Mutations in a nanobody designed against the copper chaperone PCu(A)C

The target was the copper chaperone PCu(A)C from an unclassified Hyphomicrobium.

Target sequence: MKQLLLAFTTLIAATGFVAAHQFEKSGLLVLHPWTRATPEGATVGAGYLTITNNGKETDRLTGGAFEGADHVEIHEMKMDGDKMTMRQLKDGIEIRPGATVKFNPGSYHLMLMGLKNPIAKGPNIKGSLTFEKAGSVDIDYKVEDIGAMDSSDAGMGEMKMDDSKMMHDHMQ

Starting nanobody, numbered sequentially rather than by an antibody scheme: EVQLQASGGGLVQAGGSLRLSCAASRSFDIIYLWGWYRQAPGKQRELVASIEIDGSTLYPDSVKGRFAISRDNAENTVYLQMNSLKPEDTAVYYCNTYGPGLGTFWGQGTQVTVSS

Modelled complex:
Amino acid sequence: MKQLLLAFTTLIAATGFVAAHQFEKSGLLVLHPWTRATPEGATVGAGYLTITNNGKETDRLTGGAFEGADHVEIHEMKMDGDKMTMRQLKDGIEIRPGATVKFNPGSYHLMLMGLKNPIAKGPNIKGSLTFEKAGSVDIDYKVEDIGAMDSSDAGMGEMKMDDSKMMHDHMQ
Amino acid sequence: EVQLQASGGGLVQAGGSLRLSCAASRSFDIIYLWGWYRQAPGKQRELVASIEIDGSTLYPDSVKGRFAISRDNAENTVYLQMNSLKPEDTAVYYCNTYGPGLGTFWGQGTQVTVSS
Repeated sequence: MKQLLLAFTTLIAATGFVAAHQFEKSGLLVLHPWTRATPEGATVGAGYLTITNNGKETDRLTGGAFEGADHVEIHEMKMDGDKMTMRQLKDGIEIRPGATVKFNPGSYHLMLMGLKNPIAKGPNIKGSLTFEKAGSVDIDYKVEDIGAMDSSDAGMGEMKMDDSKMMHDHMQ
Repeated sequence: EVQLQASGGGLVQAGGSLRLSCAASRSFDIIYLWGWYRQAPGKQRELVASIEIDGSTLYPDSVKGRFAISRDNAENTVYLQMNSLKPEDTAVYYCNTYGPGLGTFWGQGTQVTVSS
């Protein structure tokens, strides 16, 4: 009984929770990278994720790669009055020890430039993040539905279901 | 939040033409893709035209040469010119916008009915 519970618990812990979709190098923890399926005809996509610096040194996200894209840029979106604007952060994003930077729709995102094919639901897509000090960190992106505003791997399932329902209601 | 208003649907005889329009409720300089989709009863929603921020267009074979998408950036509006309409084009037509950093937003549909 205990060995069966341990094996079941080990399988769940090894596969099912935070460790299943996170990446780490030099104290930088990258959580839940995701992208959205794109409409037919789209040549650009967006990547989202969370980065926490558990290390002792300030580092800087400067870029990355996404399989099927020509290159990756770091972008910030802001409301300026009634107008949503977007700019590239050519100097990247500084991440101090203990800091967390979250990429979400309407704020920071990784702009996936020059997609060879639209992004479609399926297996996770390989990529990387480039840090000034830590170097390259290999990651993969979960592909969410075309209307997604968050990752299905992040937060609680019930809370995510409620958020998804609100988004569908607004789209109607 | 983006709200889209599609209009211009109606009843038309086969061989006729219609022009649909879709305007956003506010100005966005960061929309990378506008699209027109349609859904007939019992069928999946399908793309019928798209136009990217650089003016590149995409049409499926079923409408190529008959439909033309265009946009007016100053009015934040996209159009679908539908010519040589067939009964098979009968559907509810939807527009959408795509900005990678924002996501995808849909308008309410407009009915197009093509009588034989």

All structures and binding outcomes described here were computed, and none was measured.

(1) Y98->I, in the binder's CDR3, was predicted to be severely damaging. The tyrosine had rested against target T38, P39, A42 and V44 and formed a hydrogen bond to the V44 backbone. With isoleucine, no reliable complex emerged, probably because this shorter, branched side chain could replace neither the ring nor its hydroxyl. The starting design remained the incumbent.

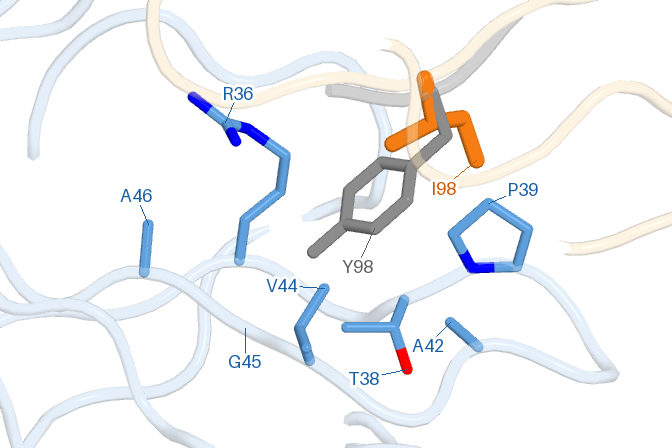
Y98->I overlaid on the earlier pose, with the old side chain gray, the new one orange and target residues, including T38, P39, A42 and V44, blue. Dashes in these pictures mark polar contacts in a single prediction; a bond that most other predictions lack is treated as absent in the text.

(2) The CDR3 mutation G103->E was predicted to be advantageous and was carried forward. Glycine had only grazed target R36, whereas glutamate lay against target M149. The pose shifted: binder G101 gained a backbone hydrogen bond to target R36, and binder D29 and P100 met target T85 and M84, respectively, while binder I30 left target M77, M84 and T85. The benefit may have come from the added packing or from this rearrangement.

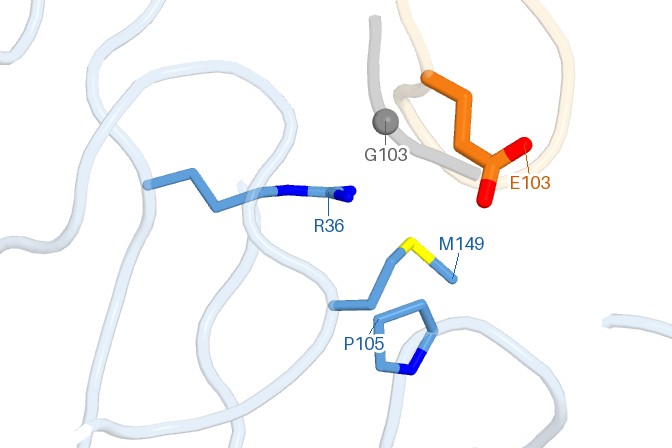
G103->E with target R36, P105 and M149.

(3) Severe damage was predicted for D29->N + Y98->D + E103->G. In the incumbent, binder D29 (CDR1) had touched target T85, binder E103 had touched target M149, and binder Y98 had covered target P39, A42 and V44. The variant could not be placed with confidence. A short, charged aspartate seemed ill suited to that nonpolar patch, although the mutations were not separated.

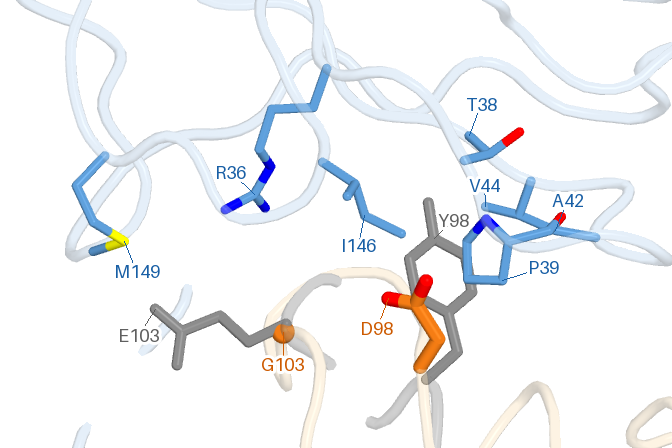
Y98->D + E103->G overlaid on the earlier pose, near target R36, P39, A42, V44 and M149.

(4) G101->Y, in CDR3, was predicted to be highly damaging. The glycine backbone had been hydrogen-bonded to target R36, and the variant had no dependable binding geometry. A bulky ring may have crowded the interface, or the loop may have needed a conformation that glycine adopts more easily.

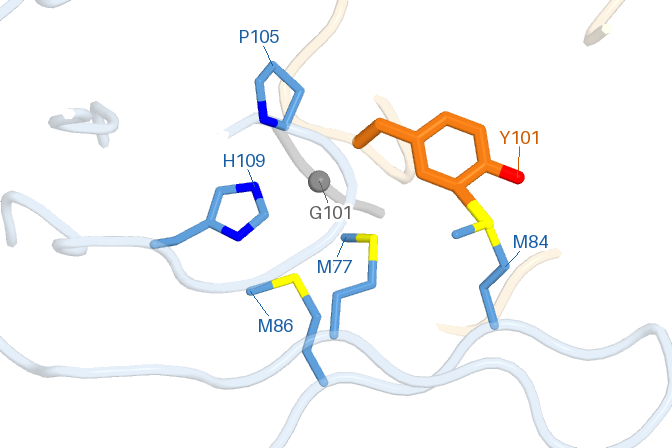
G101->Y with target M77, M84, M86, P105 and H109.

(5) The combination L33->N + E52->M + T104->S was predicted to be severely damaging. Binder L33 (CDR1) had contacted target P39, G41 and A42, binder E52 (CDR2) had hydrogen-bonded to target T43, and binder T104 (CDR3) had skimmed target P39 and I146. No credible complex was obtained. Methionine's poor hydrogen bonding was one possible cause, but either accompanying mutation could have contributed.

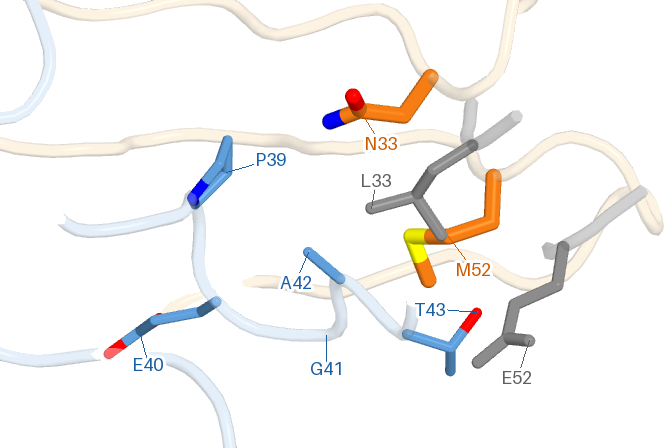
L33->N + E52->M beside target residues P39 to T43.

(6) E52->Q was predicted to be tolerated, with essentially no change, and the incumbent was kept. Glutamine preserved a hydrogen bond to target T43, though not the packing against it. Since a neutral amide served about as well as the carboxylate, the negative charge appeared dispensable.

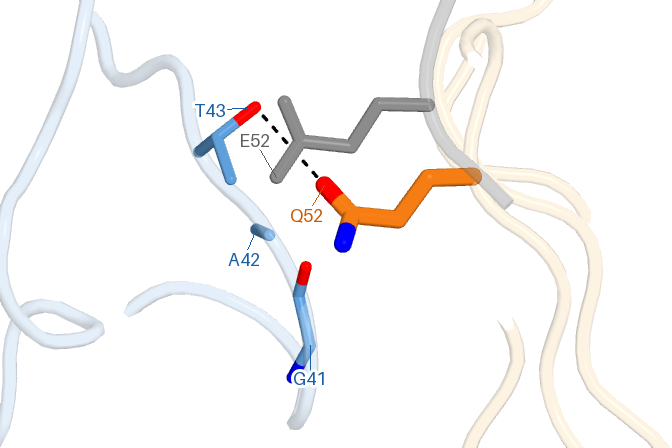
E52->Q with target G41, A42 and T43.

(7) For L33->P + Y98->W + T104->Y, the predicted effect was strongly damaging. All three original residues had been near target P39, with binder Y98 also bonding to the backbone of target V44, and the variant's placement was uncertain. Proline could have distorted CDR1, and the larger rings could have overfilled the space beside the target loop; the trial did not distinguish these explanations.

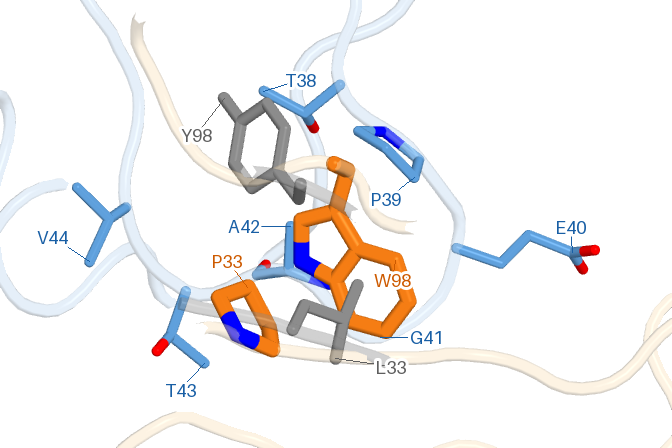
L33->P + Y98->W overlaid on the earlier pose, beside target residues T38 to V44.

(8) L33->M + E52->H + P100->V was predicted to be damaging. Binder M33 still touched target P39 and G41 but lost A42, and binder H52 bonded to the backbone of target G41 instead of to T43. In CDR3, binder V100 reached target M86 as well as M84. Although binder Y37 gained a hydrogen bond to the target E40 backbone, binder S27 and F28 left target M84, and binder E103 left target M149. These scattered losses apparently outweighed the gains.

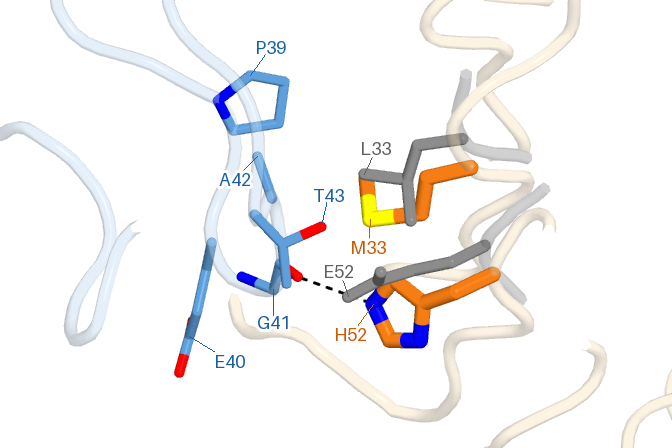
L33->M + E52->H beside target residues P39 to T43.

(9) Y98->Q was predicted to be highly damaging. Glutamine made only marginal contact with target P39, A42 and V44 and lost the hydrogen bond to the V44 backbone. Binder G101 also lost its bond to target R36, and new contacts between binder R26 and target M79 and D82 did not compensate. A polar group without the ring's reach and flat surface seemed insufficient.

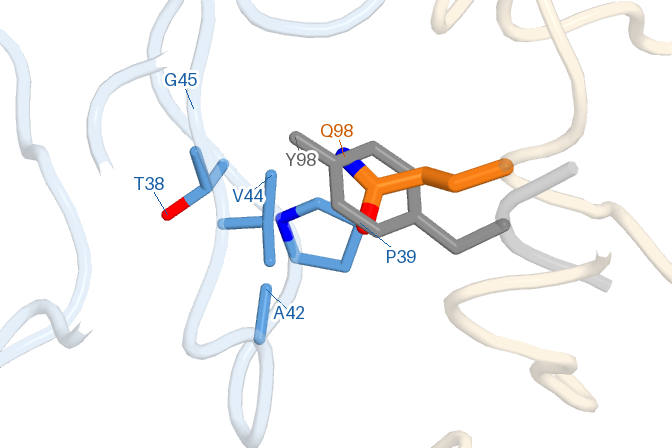
Y98->Q with target T38, P39, A42, V44 and G45.

(10) L33->G + E52->Q + E103->G was predicted to be advantageous, and this variant became the incumbent. Binder G33 had no persistent target contact, and binder G103 only brushed target R36 and G147, but binder Q52 lay against target A42 and T43 and bonded to the T43 backbone. In a shifted pose, binder I30 gained target T85 and M86 and binder Y32 gained target G45, while binder residues 27 to 29 lost contacts with target M84 and T85. Because glutamine alone had been neutral, removing the other side chains may have let the binder settle differently, but no single mutation could be credited.

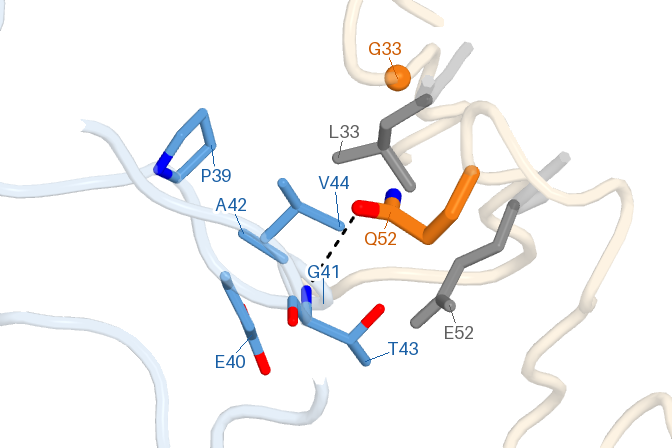
L33->G + E52->Q beside target residues P39 to V44.

(11) A severely damaging effect was predicted for I30->S + S50->N + P100->S. Binder I30 (CDR1) had nestled among target M77, M84, T85 and M86, while binder S50 (CDR2) had scarcely reached target G41. Binder P100 had contacted target M77 and H109, with backbone hydrogen bonds to target R36 and Y48. No trustworthy pose remained. The serines plausibly gave up hydrophobic packing against the methionines, as well as proline's rigidity, though neither was tested alone.

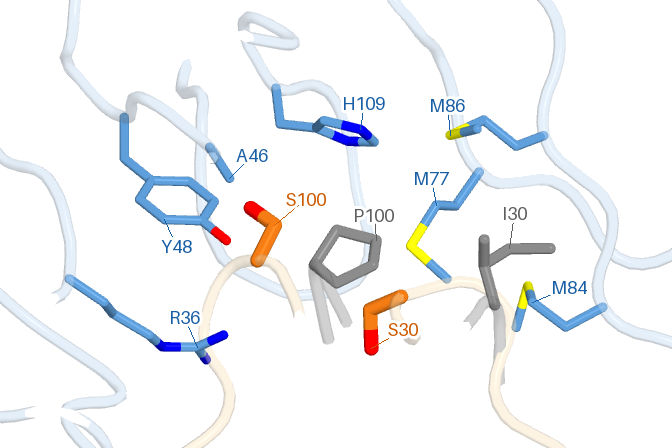
I30->S + P100->S overlaid on the earlier pose, near target R36, Y48, M77, M84, M86 and H109.

(12) D29->E + Y32->Q + S50->N was predicted to be strongly damaging. Binder Y32 (CDR1) had spanned target V44, G45, A46, M86 and M111 and hydrogen-bonded to target H109. Binder D29 had touched only target M84, and binder S50 had lain at the edge of target G41. The variant could not be positioned reliably. Loss of the broadly packed ring was the likeliest cause, but was not isolated.

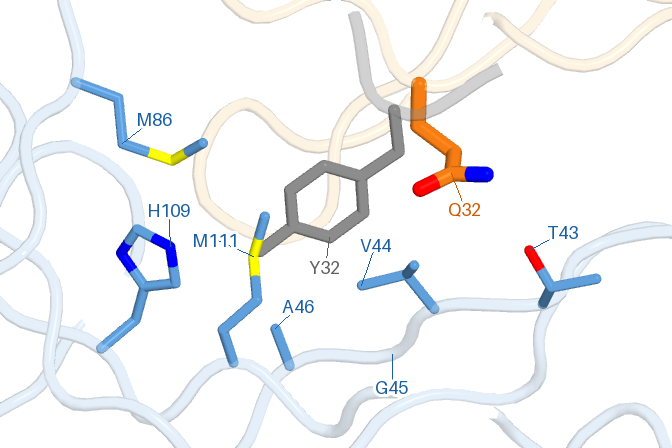
Y32->Q with target V44, G45, A46, M86, H109 and M111.

(13) The prediction for Y98->E was severely damaging. The tyrosine had still covered target P39 and A42 and bonded to the target V44 backbone, and no convincing complex formed without it. Glutamate presumably placed a charge against a nonpolar surface and, when ionized, could not donate a hydrogen bond as the hydroxyl could.

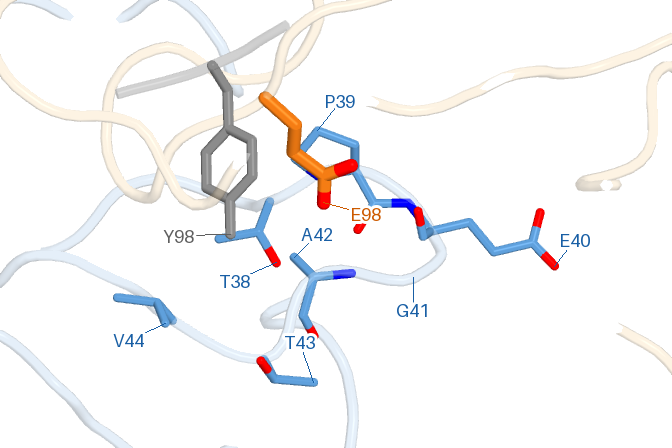
Y98->E overlaid on the earlier pose, beside target residues T38 to V44.

(14) T104->V was predicted to be advantageous and was retained. Both residues packed against target P39 and I146, so the partners were unchanged. Valine has nearly the shape of threonine, with a methyl in place of the hydroxyl, and probably matched these nonpolar neighbours better by avoiding the cost of burying a polar group.

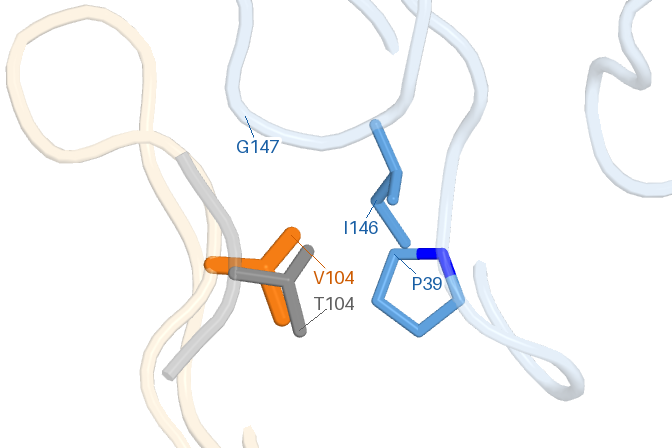
T104->V with target P39, I146 and G147.

(15) Y32->P + G101->R + G103->E was predicted to be highly damaging. Binder Y32 had lain across target V44, G45, A46 and M111 and bonded to target H109. The glycines had made only glancing contacts, binder G101 with target M77, P105, G106 and M149, and binder G103 with target R36 and G147. The variant's pose was unresolved. Loss of the ring or added bulk at 101 seemed more suspect than the glutamate, which had helped in an earlier background.

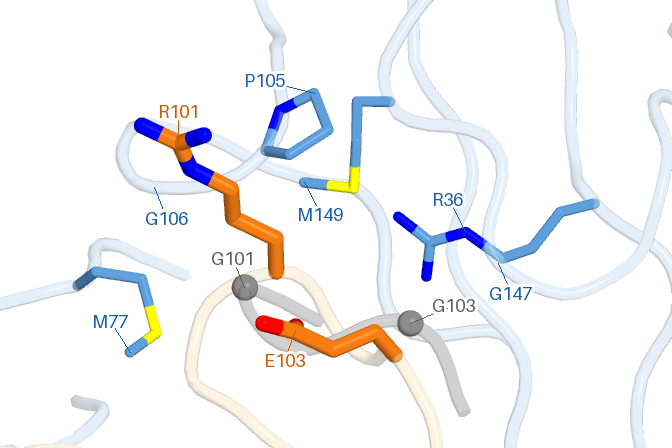
G101->R + G103->E with target R36, M77, P105, G106, G147 and M149.

(16) I30->L + Y32->Q + I53->L was predicted to be severely damaging. Binder I30 had occupied the patch formed by target M77, M84, T85 and M86, and binder Y32 and I53 (CDR2) had both touched target M111. No reliable arrangement was found. The leucines preserved hydrophobic character, so suspicion again fell on losing the tyrosine's packing and its bond to target H109, although altered branching could also have mattered.

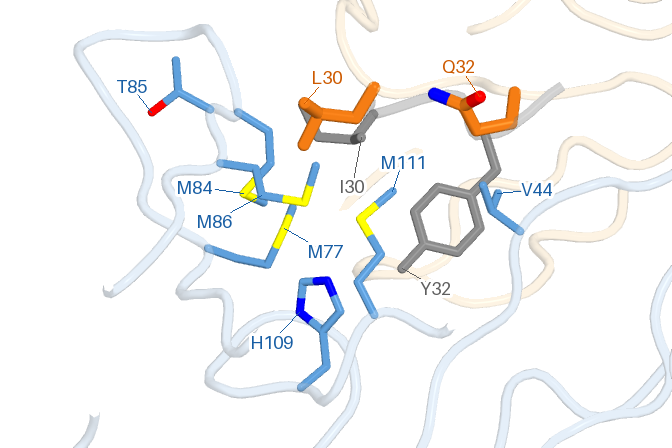
I30->L + Y32->Q with target V44, M77, M84, M86, H109 and M111.

(17) G99->A, in CDR3, was predicted to be tolerated with no appreciable change, and was not adopted. Glycine's backbone hydrogen bond to target R36 disappeared, and alanine made no lasting contact. As the pose moved, binder Y37 and S50 gained hydrogen bonds to target E40, and binder Y32 exchanged target G45 and A46 for M86, which binder I30 released. Gains and losses seemed to cancel.

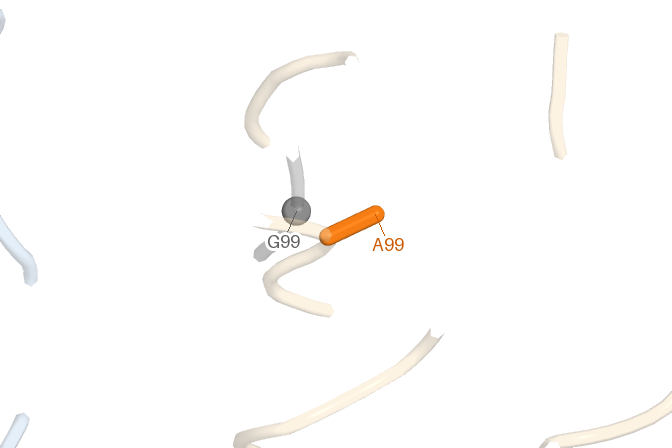
G99->A, with no target residue near enough to be drawn.

(18) Q52->H was predicted to be damaging, and the incumbent stood. Histidine still contacted target A42 and T43 and hydrogen-bonded to T43, but no longer to its backbone. The pose shifted, with binder L58 replacing binder S50 against target G41 and binder I30 losing target M84. The rigid ring may have fitted this loop less well than a flexible side chain, consistent with trial 8.

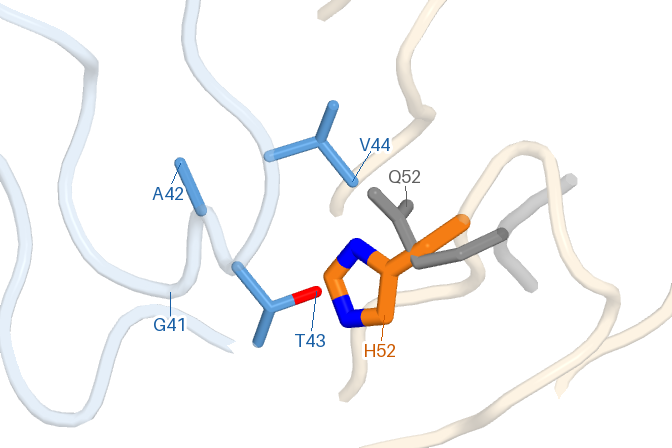
Q52->H with target G41, A42, T43 and V44.

The best design, from trial 14, carried L33->G + E52->Q + T104->V, position 103 having returned to glycine. It had a confidently modelled interface and was predicted to bind far better than the starting nanobody.

Final sequence: EVQLQASGGGLVQAGGSLRLSCAASRSFDIIYGWGWYRQAPGKQRELVASIQIDGSTLYPDSVKGRFAISRDNAENTVYLQMNSLKPEDTAVYYCNTYGPGLGVFWGQGTQVTVSS

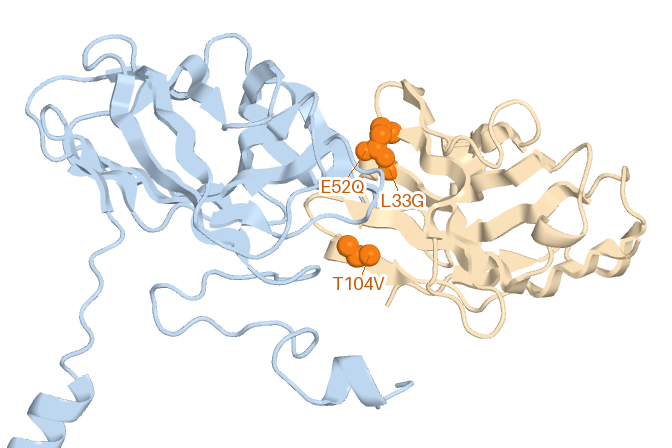
The final complex, with the target pale blue, the binder pale orange and side chains that differ from the start as orange spheres.

Above all, the predictions favored tyrosine at binder position 98, covering target P39 and A42 and bonding to the target V44 backbone; isoleucine, glutamine and glutamate were each severely damaging alone. They also favored binder Y32 across target V44 to A46 and M111, hydrophobic binder I30 among target M77, M84 and M86, and binder P100 with its backbone bonded to target R36 and Y48, although these were mutated only in combinations.

Around this core, the preferred binder residues were a small hydrophobe at 104, against target P39 and I146, and a flexible hydrogen-bonding side chain at 52, facing target T43. Position 33 needed no side chain in the final context, and the preference at 103 appeared to depend on the background. The predictions argued against replacing either tyrosine, adding bulk at 101, putting histidine at 52, or presenting small polar residues to the target's methionines.